Nanobody designs against an archaeal AsnC/Lrp ligand binding domain protein

The target was an archaeal transcription regulator, an AsnC/Lrp ligand binding domain-containing protein.

Target sequence: MAYGVLLLKVEWKNLREVIKKVAELEKVVDVFPVYGEYDVVVIIEGEDYAEIATITSEVNGYRGVKRSETLVAG

Starting nanobody, numbered sequentially along the chain: QVQLVESGGGLVQAGGSLRLSCAASGSVHSIEGMGWYRQAPGKQREVVATSTLGEPPKYADSVKGRFTISRDNDKNTVDLQMNNLKPEDTADYYCRAAIEPAPGWLRIYWGQGTQVTVSS

Predicted starting complex, target first:
């Protein structure tokens, strides 16, 4: 298994929508708003790093997500 | 602090019915959604049915018309009524919940699972 931390910058009007949609992903463990350069943190537990990258790519396509950065445990 | 406990699994003949129940206990403030997943031997876990606040229930195509999800917000439970069961429905069934520990924060909880076996 592999852990990822996904940092999202989102349009403020879509904040709740993004959080709810991310929470629907099977591999998500936590999702919550934060203050700072990014607006949302997502904790993901994937089978491997390739799965985390796939989830990251999907989330980048969500309405209201401006950009993301993924940190992987290693 | 939050636990999900499933019940209602067992052995049933094809064409029969079972009702699964999942109760959330502990410090539960707000439950955004609850649902059921299943995993058959050698297969990946798949979503079966979900109940999200303010939305109609959603079902996997393979169970539409046979399974009904229902939620009791007073008891913090979600049930899955499974009718006209088929051998293909044999799996471990898991409860999943998205619960708010704080405003805007969704944390995911999983139950330990309950086994459903459908014999021909």
């Amino acid at each position: 298994m592999a852990y990822g931390v996904l940092l999202l910058k989102v349009e403020w009007k879509n904040l709740r929508e993004v959080i709810k949609k991310v929470a629907e992903l099977e591999k998500v463990v936590d999702v919550f708003p934060v203050y700072g350069e990014y607006d949302v943190v997502v904790i993901i537990e994937g089978e491997d790093y390739a799965e985390i990258a796939t989830i990251t790519s999907e989330v980048n396509g969500y309405r209201g997500v401006k950009r993301s950065e993924t940190l992987v445990a290693g | 602090q939050v636990q999900l406990v499933e019940s209602g699994g067992g052995l049933v003949q094809a064409g029969g019915s079972l009702r699964l129940s999942c109760a959330a206990s502990g410090s539960v403030h707000s439950i955004e959604g609850m649902g059921w997943y299943r995993q058959a031997p050698g297969k990946q876990r798949e979503v079966v049915a979900t109940s999200t606040l303010g939305e109609p229930p959603k079902y996997a195509d393979s169970v539409k018309g046979r399974f009904t999800i229902s939620r009791d917000n007073d008891k913090n439970t979600v049930d899955l009524q499974m009718n006209n069961l088929k051998p293909e429905d044999t799996a471990d069934y898991y409860c999943r919940a998205a619960i708010e520990p704080a405003p805007g924060w969704l944390r995911i909880y999983w139950g330990q699972g309950t086994q459903v076996t459908v014999s021909s």

All structures and outcomes here were computed, and none was measured in an experiment.

The first design made Arg96Lys and Leu106Arg in the nanobody's CDR3. Arg96 had hydrogen-bonded to the backbone of target Ala23 and Leu25, while Leu106 lay against target Ile19 and Ala23 and shared a backbone hydrogen bond with Val31. Predicted binding was much weaker, and the starting sequence remained the baseline. Lys96 bonded only to Ala23, and Arg106 kept the backbone bond but left Ile19 and Ala23, a hydrophobic patch probably ill suited to a charge. Nanobody Glu32 also lost its salt bridge to target Lys20.

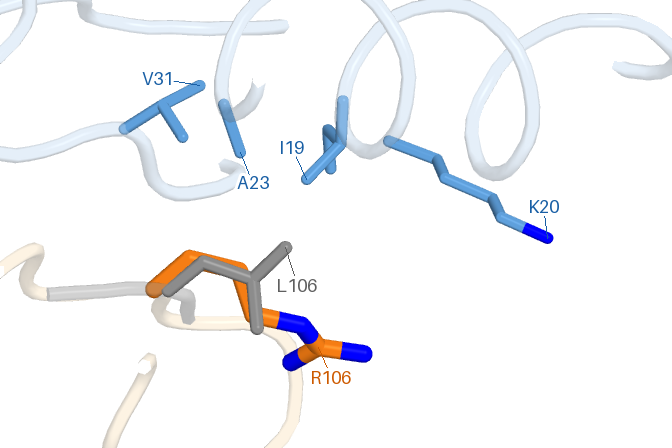
Leu106Arg near target Ile19, Ala23 and Val31, with old side chains gray, new ones orange and target residues blue. These views use one predicted model apiece and draw its polar contacts as dashes; only those that persist from model to model count as bonds in the text.

Gly104Phe and Leu106Ser came next. Gly104 had only grazed the target around Arg16 and Pro33, close to where Leu106 packed. The pair gave a large predicted loss and was dropped. Phe104 rested on target Arg16 and Pro33, but Ser106 kept only the backbone bond, suggesting that the added ring could not make up for uncovering Ile19 and Ala23.

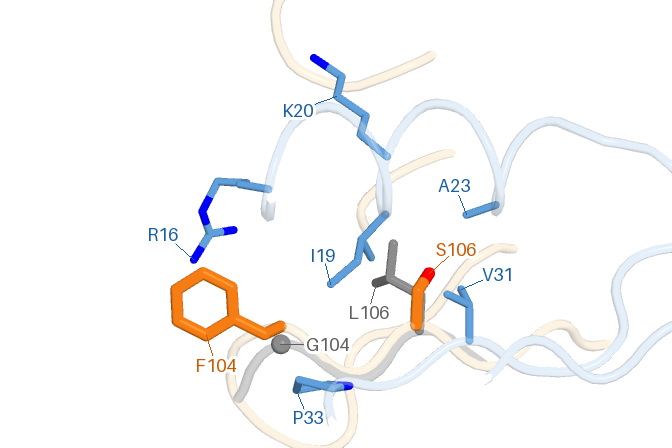
Leu106Ser and Gly104Phe with target Arg16, Ile19, Ala23 and Pro33.

Another design combined Pro103Gln, Leu106Tyr and Ile108Trp. Pro103 had brushed target Pro33, and Leu106 covered Ile19 and Ala23. Ile108 had packed against target Val28 and Val29, forming a backbone hydrogen bond with the latter. The design was predicted to bind far more weakly and was set aside. It could not be placed reliably on the target, perhaps because the aromatic rings were too bulky for sites that had held aliphatic side chains.

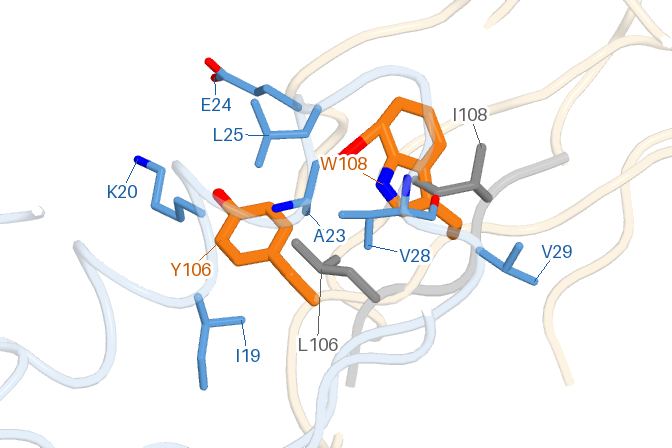
Leu106Tyr and Ile108Trp beside target Ile19, Ala23, Val28 and Val29.

Glu100Lys, Trp105Tyr and Arg107Thr also fell in CDR3. Glu100 had been at the fringe of target Arg16, Trp105 had hydrogen-bonded to target Asp30 and leaned on Phe32, and Arg107 had formed a salt bridge with Asp30. These mutations were expected to hurt badly and were not kept. No dependable pose emerged, though removing the salt bridge and putting a positive charge near Arg16 were both plausible causes.

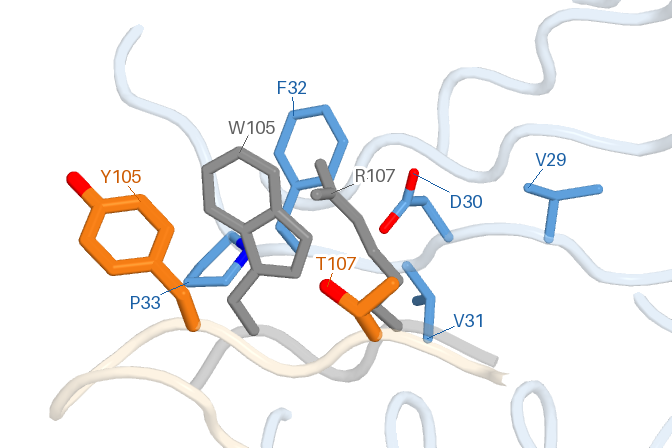
Trp105Tyr and Arg107Thr, overlaid on the earlier pose, with target Asp30 and Phe32.

Gly104Leu and Trp105Arg replaced the glycine that skimmed the target and the tryptophan that touched its Asp30 and Phe32. The result was a predicted loss, so the baseline stood. Leu104 packed against target Arg16 and Pro33, and Arg105 formed a salt bridge with Asp30 while still touching Phe32. Those contacts looked favorable and did not explain the loss.

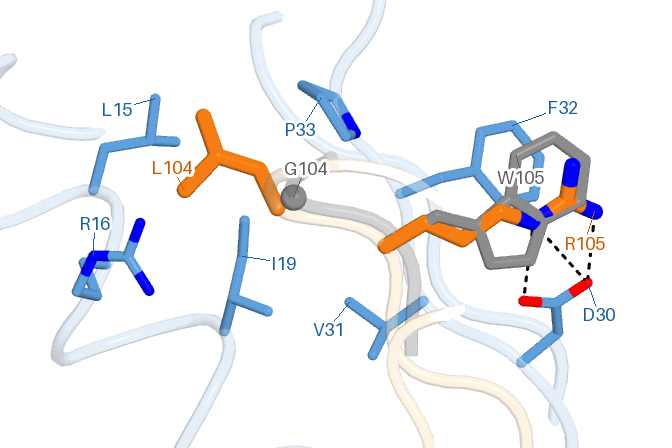
Gly104Leu and Trp105Arg among target Arg16, Asp30, Phe32 and Pro33.

Gly104Ser, Leu106Arg and Arg107Tyr together altered the glycine near target Pro33, the leucine on Ile19 and Ala23, and the arginine paired with Asp30. Predicted binding fell steeply, and the design was discarded. Its position on the target was uncertain, but giving up both hydrophobic packing and a salt bridge probably left the loop with too little grip.

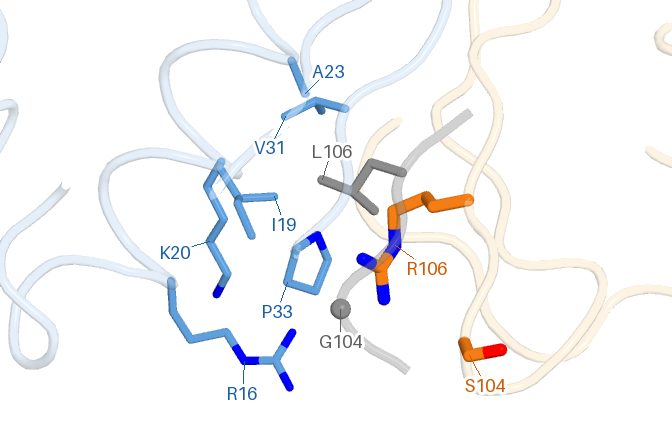
Leu106Arg and Gly104Ser, superimposed on the earlier pose, near target Ile19, Ala23 and Pro33.

In CDR1, Ser30Gly was paired with Glu32Asp. Ser30 had no consistent target contact, whereas Glu32 lay against target Lys20 and formed a salt bridge with it. This design was predicted to bind more tightly and became the baseline. Asp32 kept both interactions, and Gly30 made none. A shorter acid might hold the lysine with less flexibility, or glycine might relax the loop, but the contacts showed no clear cause.

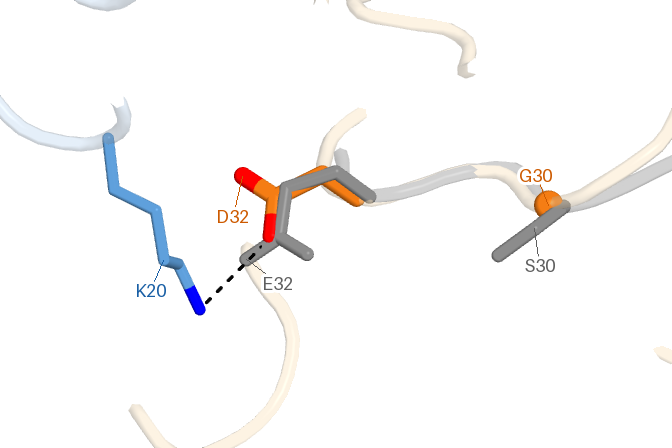
Glu32Asp and Ser30Gly with target Lys20.

Leu53Ser in CDR2 was tried with Trp105His. Leu53 had just reached target Lys20, and Trp105 had engaged Asp30 and Phe32. Predicted binding was weaker, and neither mutation was retained from this design. His105 preserved the hydrogen bond and packed against both of those residues, but Ser53 made no lasting contact and nanobody Ile108 slipped off target Val28. These small packing losses may have contributed.

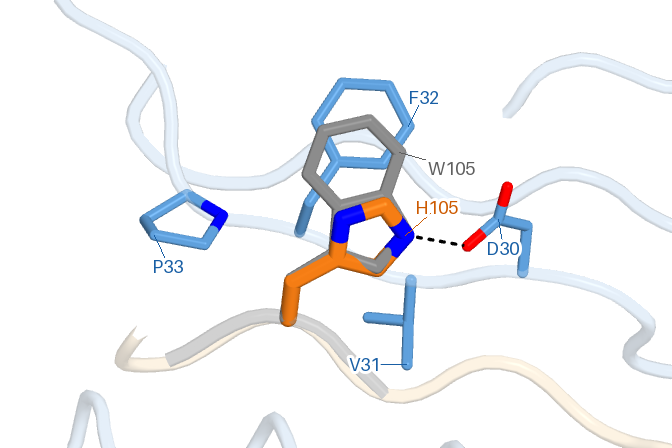
Trp105His beside target Asp30 and Phe32.

The following design made Thr52Tyr, Gly104Leu and Trp105His. Thr52, in CDR2, had no regular contact with the target, Gly104 lightly touched the area around its Ile19 and Pro33, and Trp105 met Asp30 and Phe32. The combination was expected to help, and all three mutations entered the baseline. Tyr52 packed against target Glu24, Leu104 against Arg16, Ile19 and Pro33, and His105 kept the tryptophan's interactions. Covering more surface probably helped. Leu104 and His105 had each appeared in a predicted loss, however, so the gain could have come from Tyr52 or from the combination.

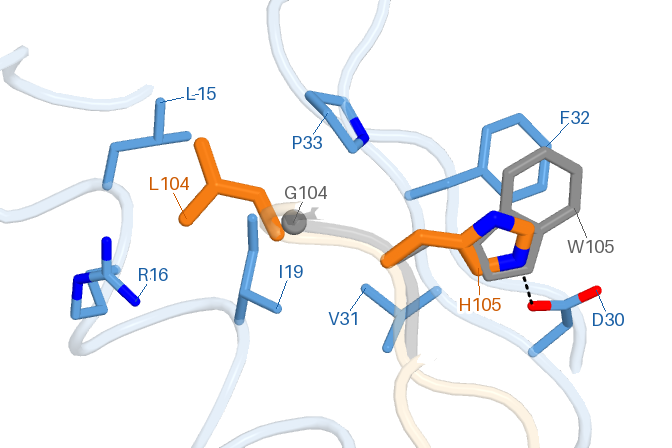
Gly104Leu and Trp105His with target Arg16, Ile19, Asp30, Phe32 and Pro33.

Val28Ile and Leu53Asp followed. The nanobody's Val28, in CDR1, had no stable contact, and Leu53 by now made a backbone hydrogen bond to target Lys20. Predicted binding was essentially unchanged, and the baseline was left as it was. Ile28 gained no contact, and Asp53 kept the bond without adding a salt bridge, consistent with an interaction that depended little on the side chain.

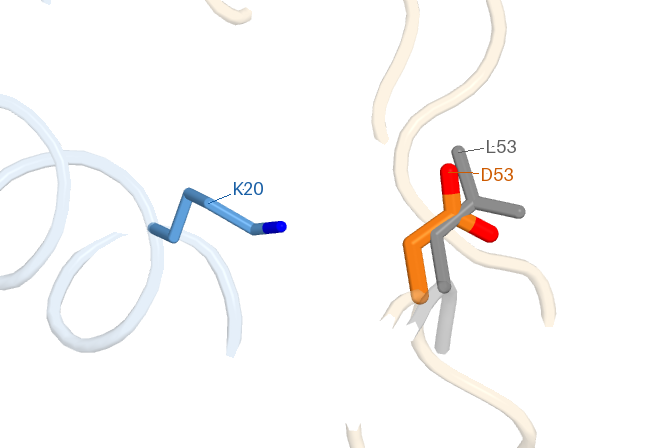
Leu53Asp next to target Lys20.

Back in CDR3, a design carried Pro103Trp, His105Tyr and Ile108Leu. Pro103 had skimmed target Pro33, His105 had contacted Asp30 and Phe32, and Ile108 had sat on Val28 and Val29. A large predicted loss ruled it out. Trp103 made only glancing contacts, Tyr105 kept the histidine's partners, and Leu108 traded target Val28 for Ala23. Farther away, nanobody Tyr37 lost its packing on target Glu26 and Tyr52 moved from Glu24 to Lys20, suggesting that the reshaped loop shifted the whole nanobody.

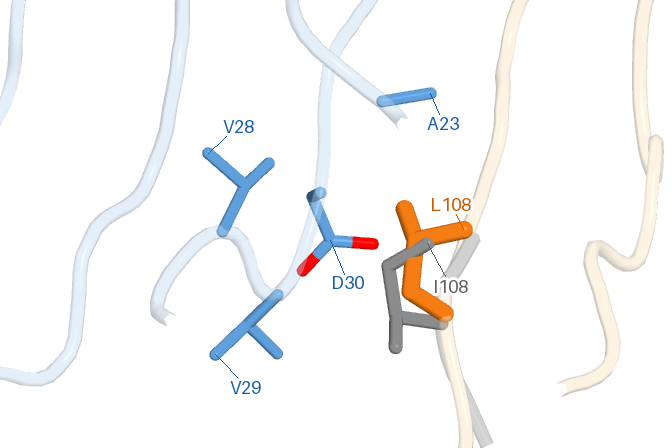
Ile108Leu with target Ala23, Val28 and Val29.

Asp32Tyr, Leu53Phe and Arg96Lys involved all three CDRs. Asp32 and Leu53 had both engaged target Lys20, and Arg96 had bonded to the backbone of Ala23 and Leu25. The design was expected to hurt binding severely and was not adopted. Tyr32 hardly reached Lys20, Phe53 lost contact, and Lys96 bonded to target Glu24 in place of Leu25. Nanobody Glu55 picked up a salt bridge with Lys20, which apparently did not compensate for the lost interactions.

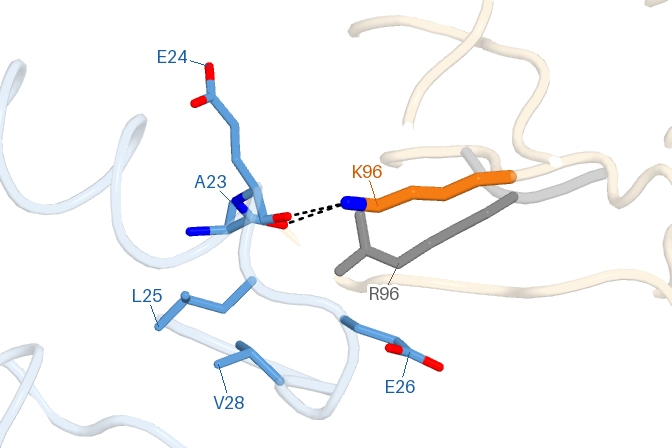
Arg96Lys near target Ala23, Glu24 and Leu25.

Asp32Phe and Leu104Phe replaced the acid paired with target Lys20 and the leucine covering Arg16, Ile19 and Pro33. Predicted binding was far weaker, so the baseline held. Phe104 kept the leucine's contacts and added target Leu15. The new ring at nanobody position 32 touched Lys20 but could not form a salt bridge, and Leu106 lost the contact it had by then made with that lysine. The missing charge seemed the likelier cause, although crowding at 104 could not be excluded.

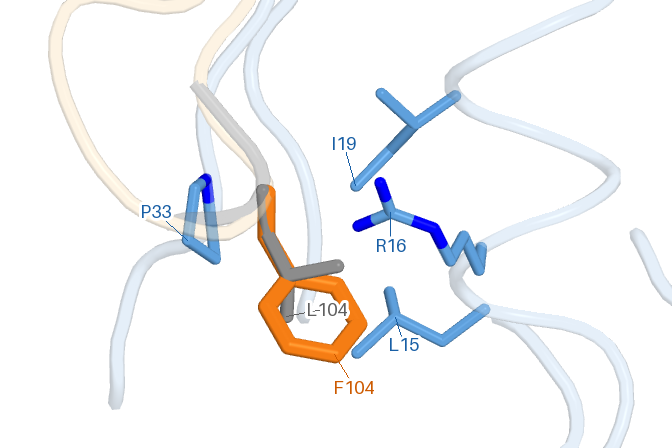
Leu104Phe against target Leu15, Arg16, Ile19 and Pro33.

Leu53Ala, Arg96Lys and Leu104Asp were then combined. The original residues had bonded to target Lys20, bonded to Ala23 and Leu25, and packed on Arg16, Ile19 and Pro33, respectively. This gave a large predicted loss and was not carried forward. Ala53 kept its backbone bond, and both Asp104 and nanobody Glu100 formed salt bridges with target Arg16. However, Lys96 again missed Leu25, and Asp104 put a charge against nonpolar Ile19 and Pro33. Either might have outweighed the new ion pairs.

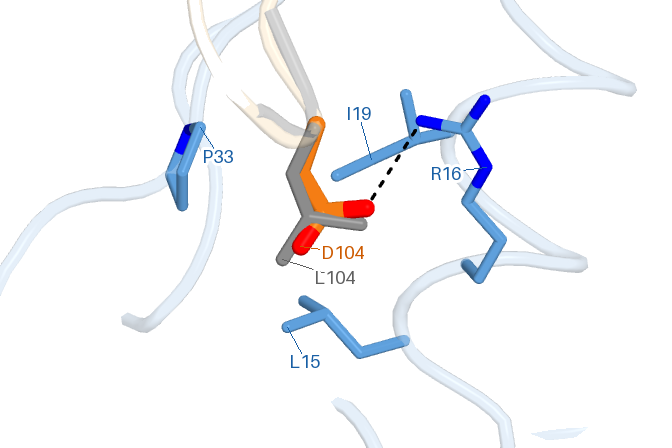
Leu104Asp with target Arg16, Ile19 and Pro33.

Lys58Arg in CDR2 accompanied Pro101Glu in CDR3. Lys58 had faintly touched target Glu24, and Pro101 had no persistent contact. Predicted binding was stronger, and both mutations joined the baseline. Neither new residue contacted the target steadily, so any explanation, such as altered loop shape or longer-range electrostatics, remained speculative.

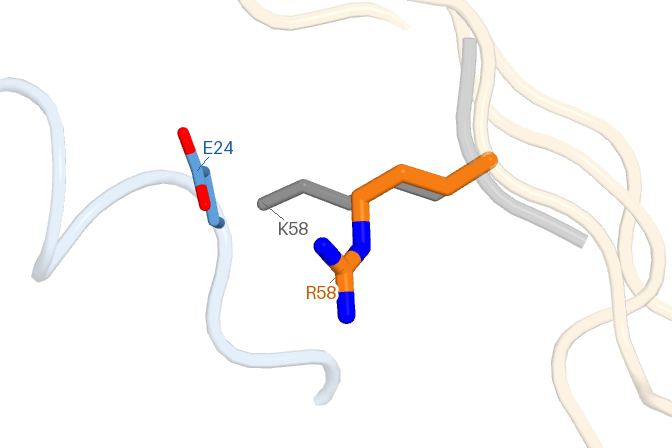
Lys58Arg and target Glu24.

Leu106Gln and Ile108Leu changed the hydrophobic pair in CDR3. In this baseline, Leu106 covered target Ile19, Lys20 and Ala23, and Ile108 covered Ala23, Val28 and Val29. The design was predicted to bind much more weakly and was dropped. Both backbone bonds survived and Leu108 kept the same partners, but Gln106 lost Ile19 and Lys20 while picking up Val31. A polar amide probably suited this patch poorly, though a cost from leucine's different branching at 108 was also possible.

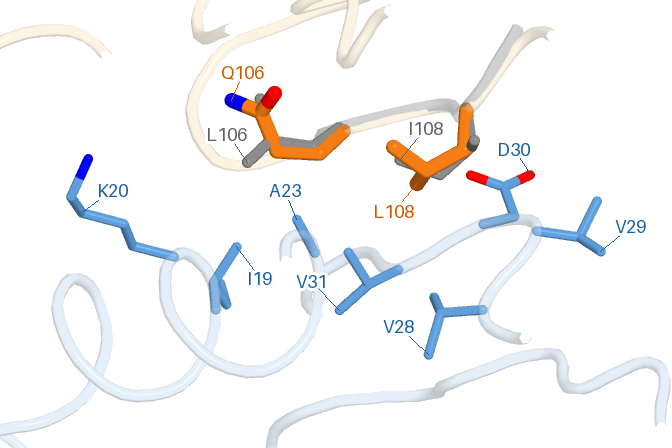
Leu106Gln and Ile108Leu with target Ile19, Lys20, Ala23, Val28 and Val29.

Asp32Gln and Arg96Val neutralized the residues that had formed the salt bridge to target Lys20 and the hydrogen bonds to Ala23 and Leu25. The outcome was a predicted loss, leaving the baseline in place. Gln32 still lay against Lys20 without the charge pairing, and Val96 made no sustained contact. Both lost polar interactions plausibly mattered.

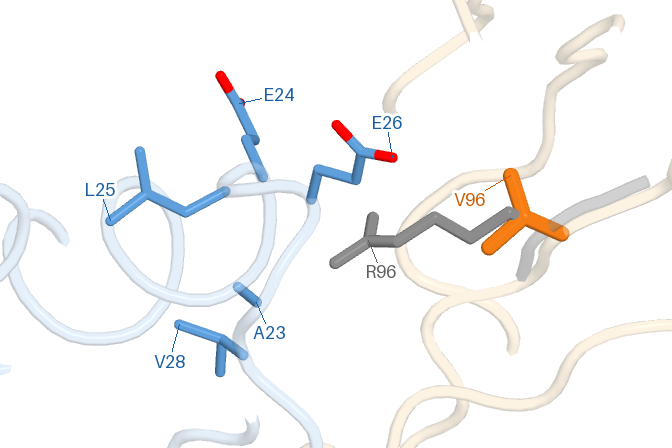
Arg96Val near target Ala23 and Leu25.

The best design overall was the baseline reached with Lys58Arg and Pro101Glu, which also carried Ser30Gly, Glu32Asp, Thr52Tyr, Gly104Leu and Trp105His. It was predicted to bind far more tightly than the start, with a confidently modelled interface.

Final sequence: QVQLVESGGGLVQAGGSLRLSCAASGSVHGIDGMGWYRQAPGKQREVVATSYLGEPPRYADSVKGRFTISRDNDKNTVDLQMNNLKPEDTADYYCRAAIEEAPLHLRIYWGQGTQVTVSS

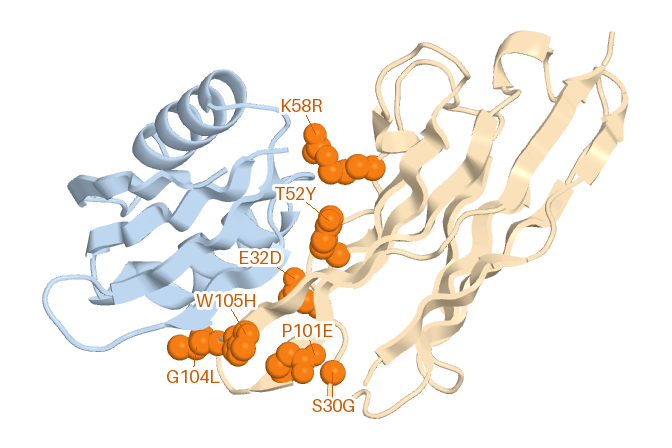
The whole final complex, with the target pale blue, the nanobody pale orange and side chains that differ from the start as orange spheres.

Mutations always came in groups, so the preferences of single positions were inferred. The predictions favored a CDR3 running along the target's strand, with backbone hydrogen bonds from nanobody positions 106 and 108 to target Val31 and Val29. They favored aliphatic side chains there: Leu106 over target Ile19, Lys20 and Ala23, and Ile108 over Ala23, Val28 and Val29. Leu104 extended the cover to target Leu15, Arg16 and Pro33. Between these residues, position 105 suited a ring able to hydrogen-bond, histidine or tryptophan, against target Asp30 and Phe32, and Arg107 supplied a positive charge for Asp30.

Around that core, the predictions favored an acid at nanobody position 32 for target Lys20, and Arg96 for the backbone of Ala23 and Leu25, where the helix ends. Tyr52 against target Glu24 belonged to a predicted gain. Framework Tyr37, Arg45 and Trp110 surrounded target Glu26, with Arg45 forming a salt bridge, but were never varied.

The changes to avoid, on these predictions, were polar, charged or aromatic replacements for Leu106, loss of the acid at 32, and substitution of Arg96, Arg107 or Ile108, even by a close relative such as lysine at 96 or leucine at 108. Every design containing one of these was predicted to bind more weakly, including those that gained salt bridges elsewhere.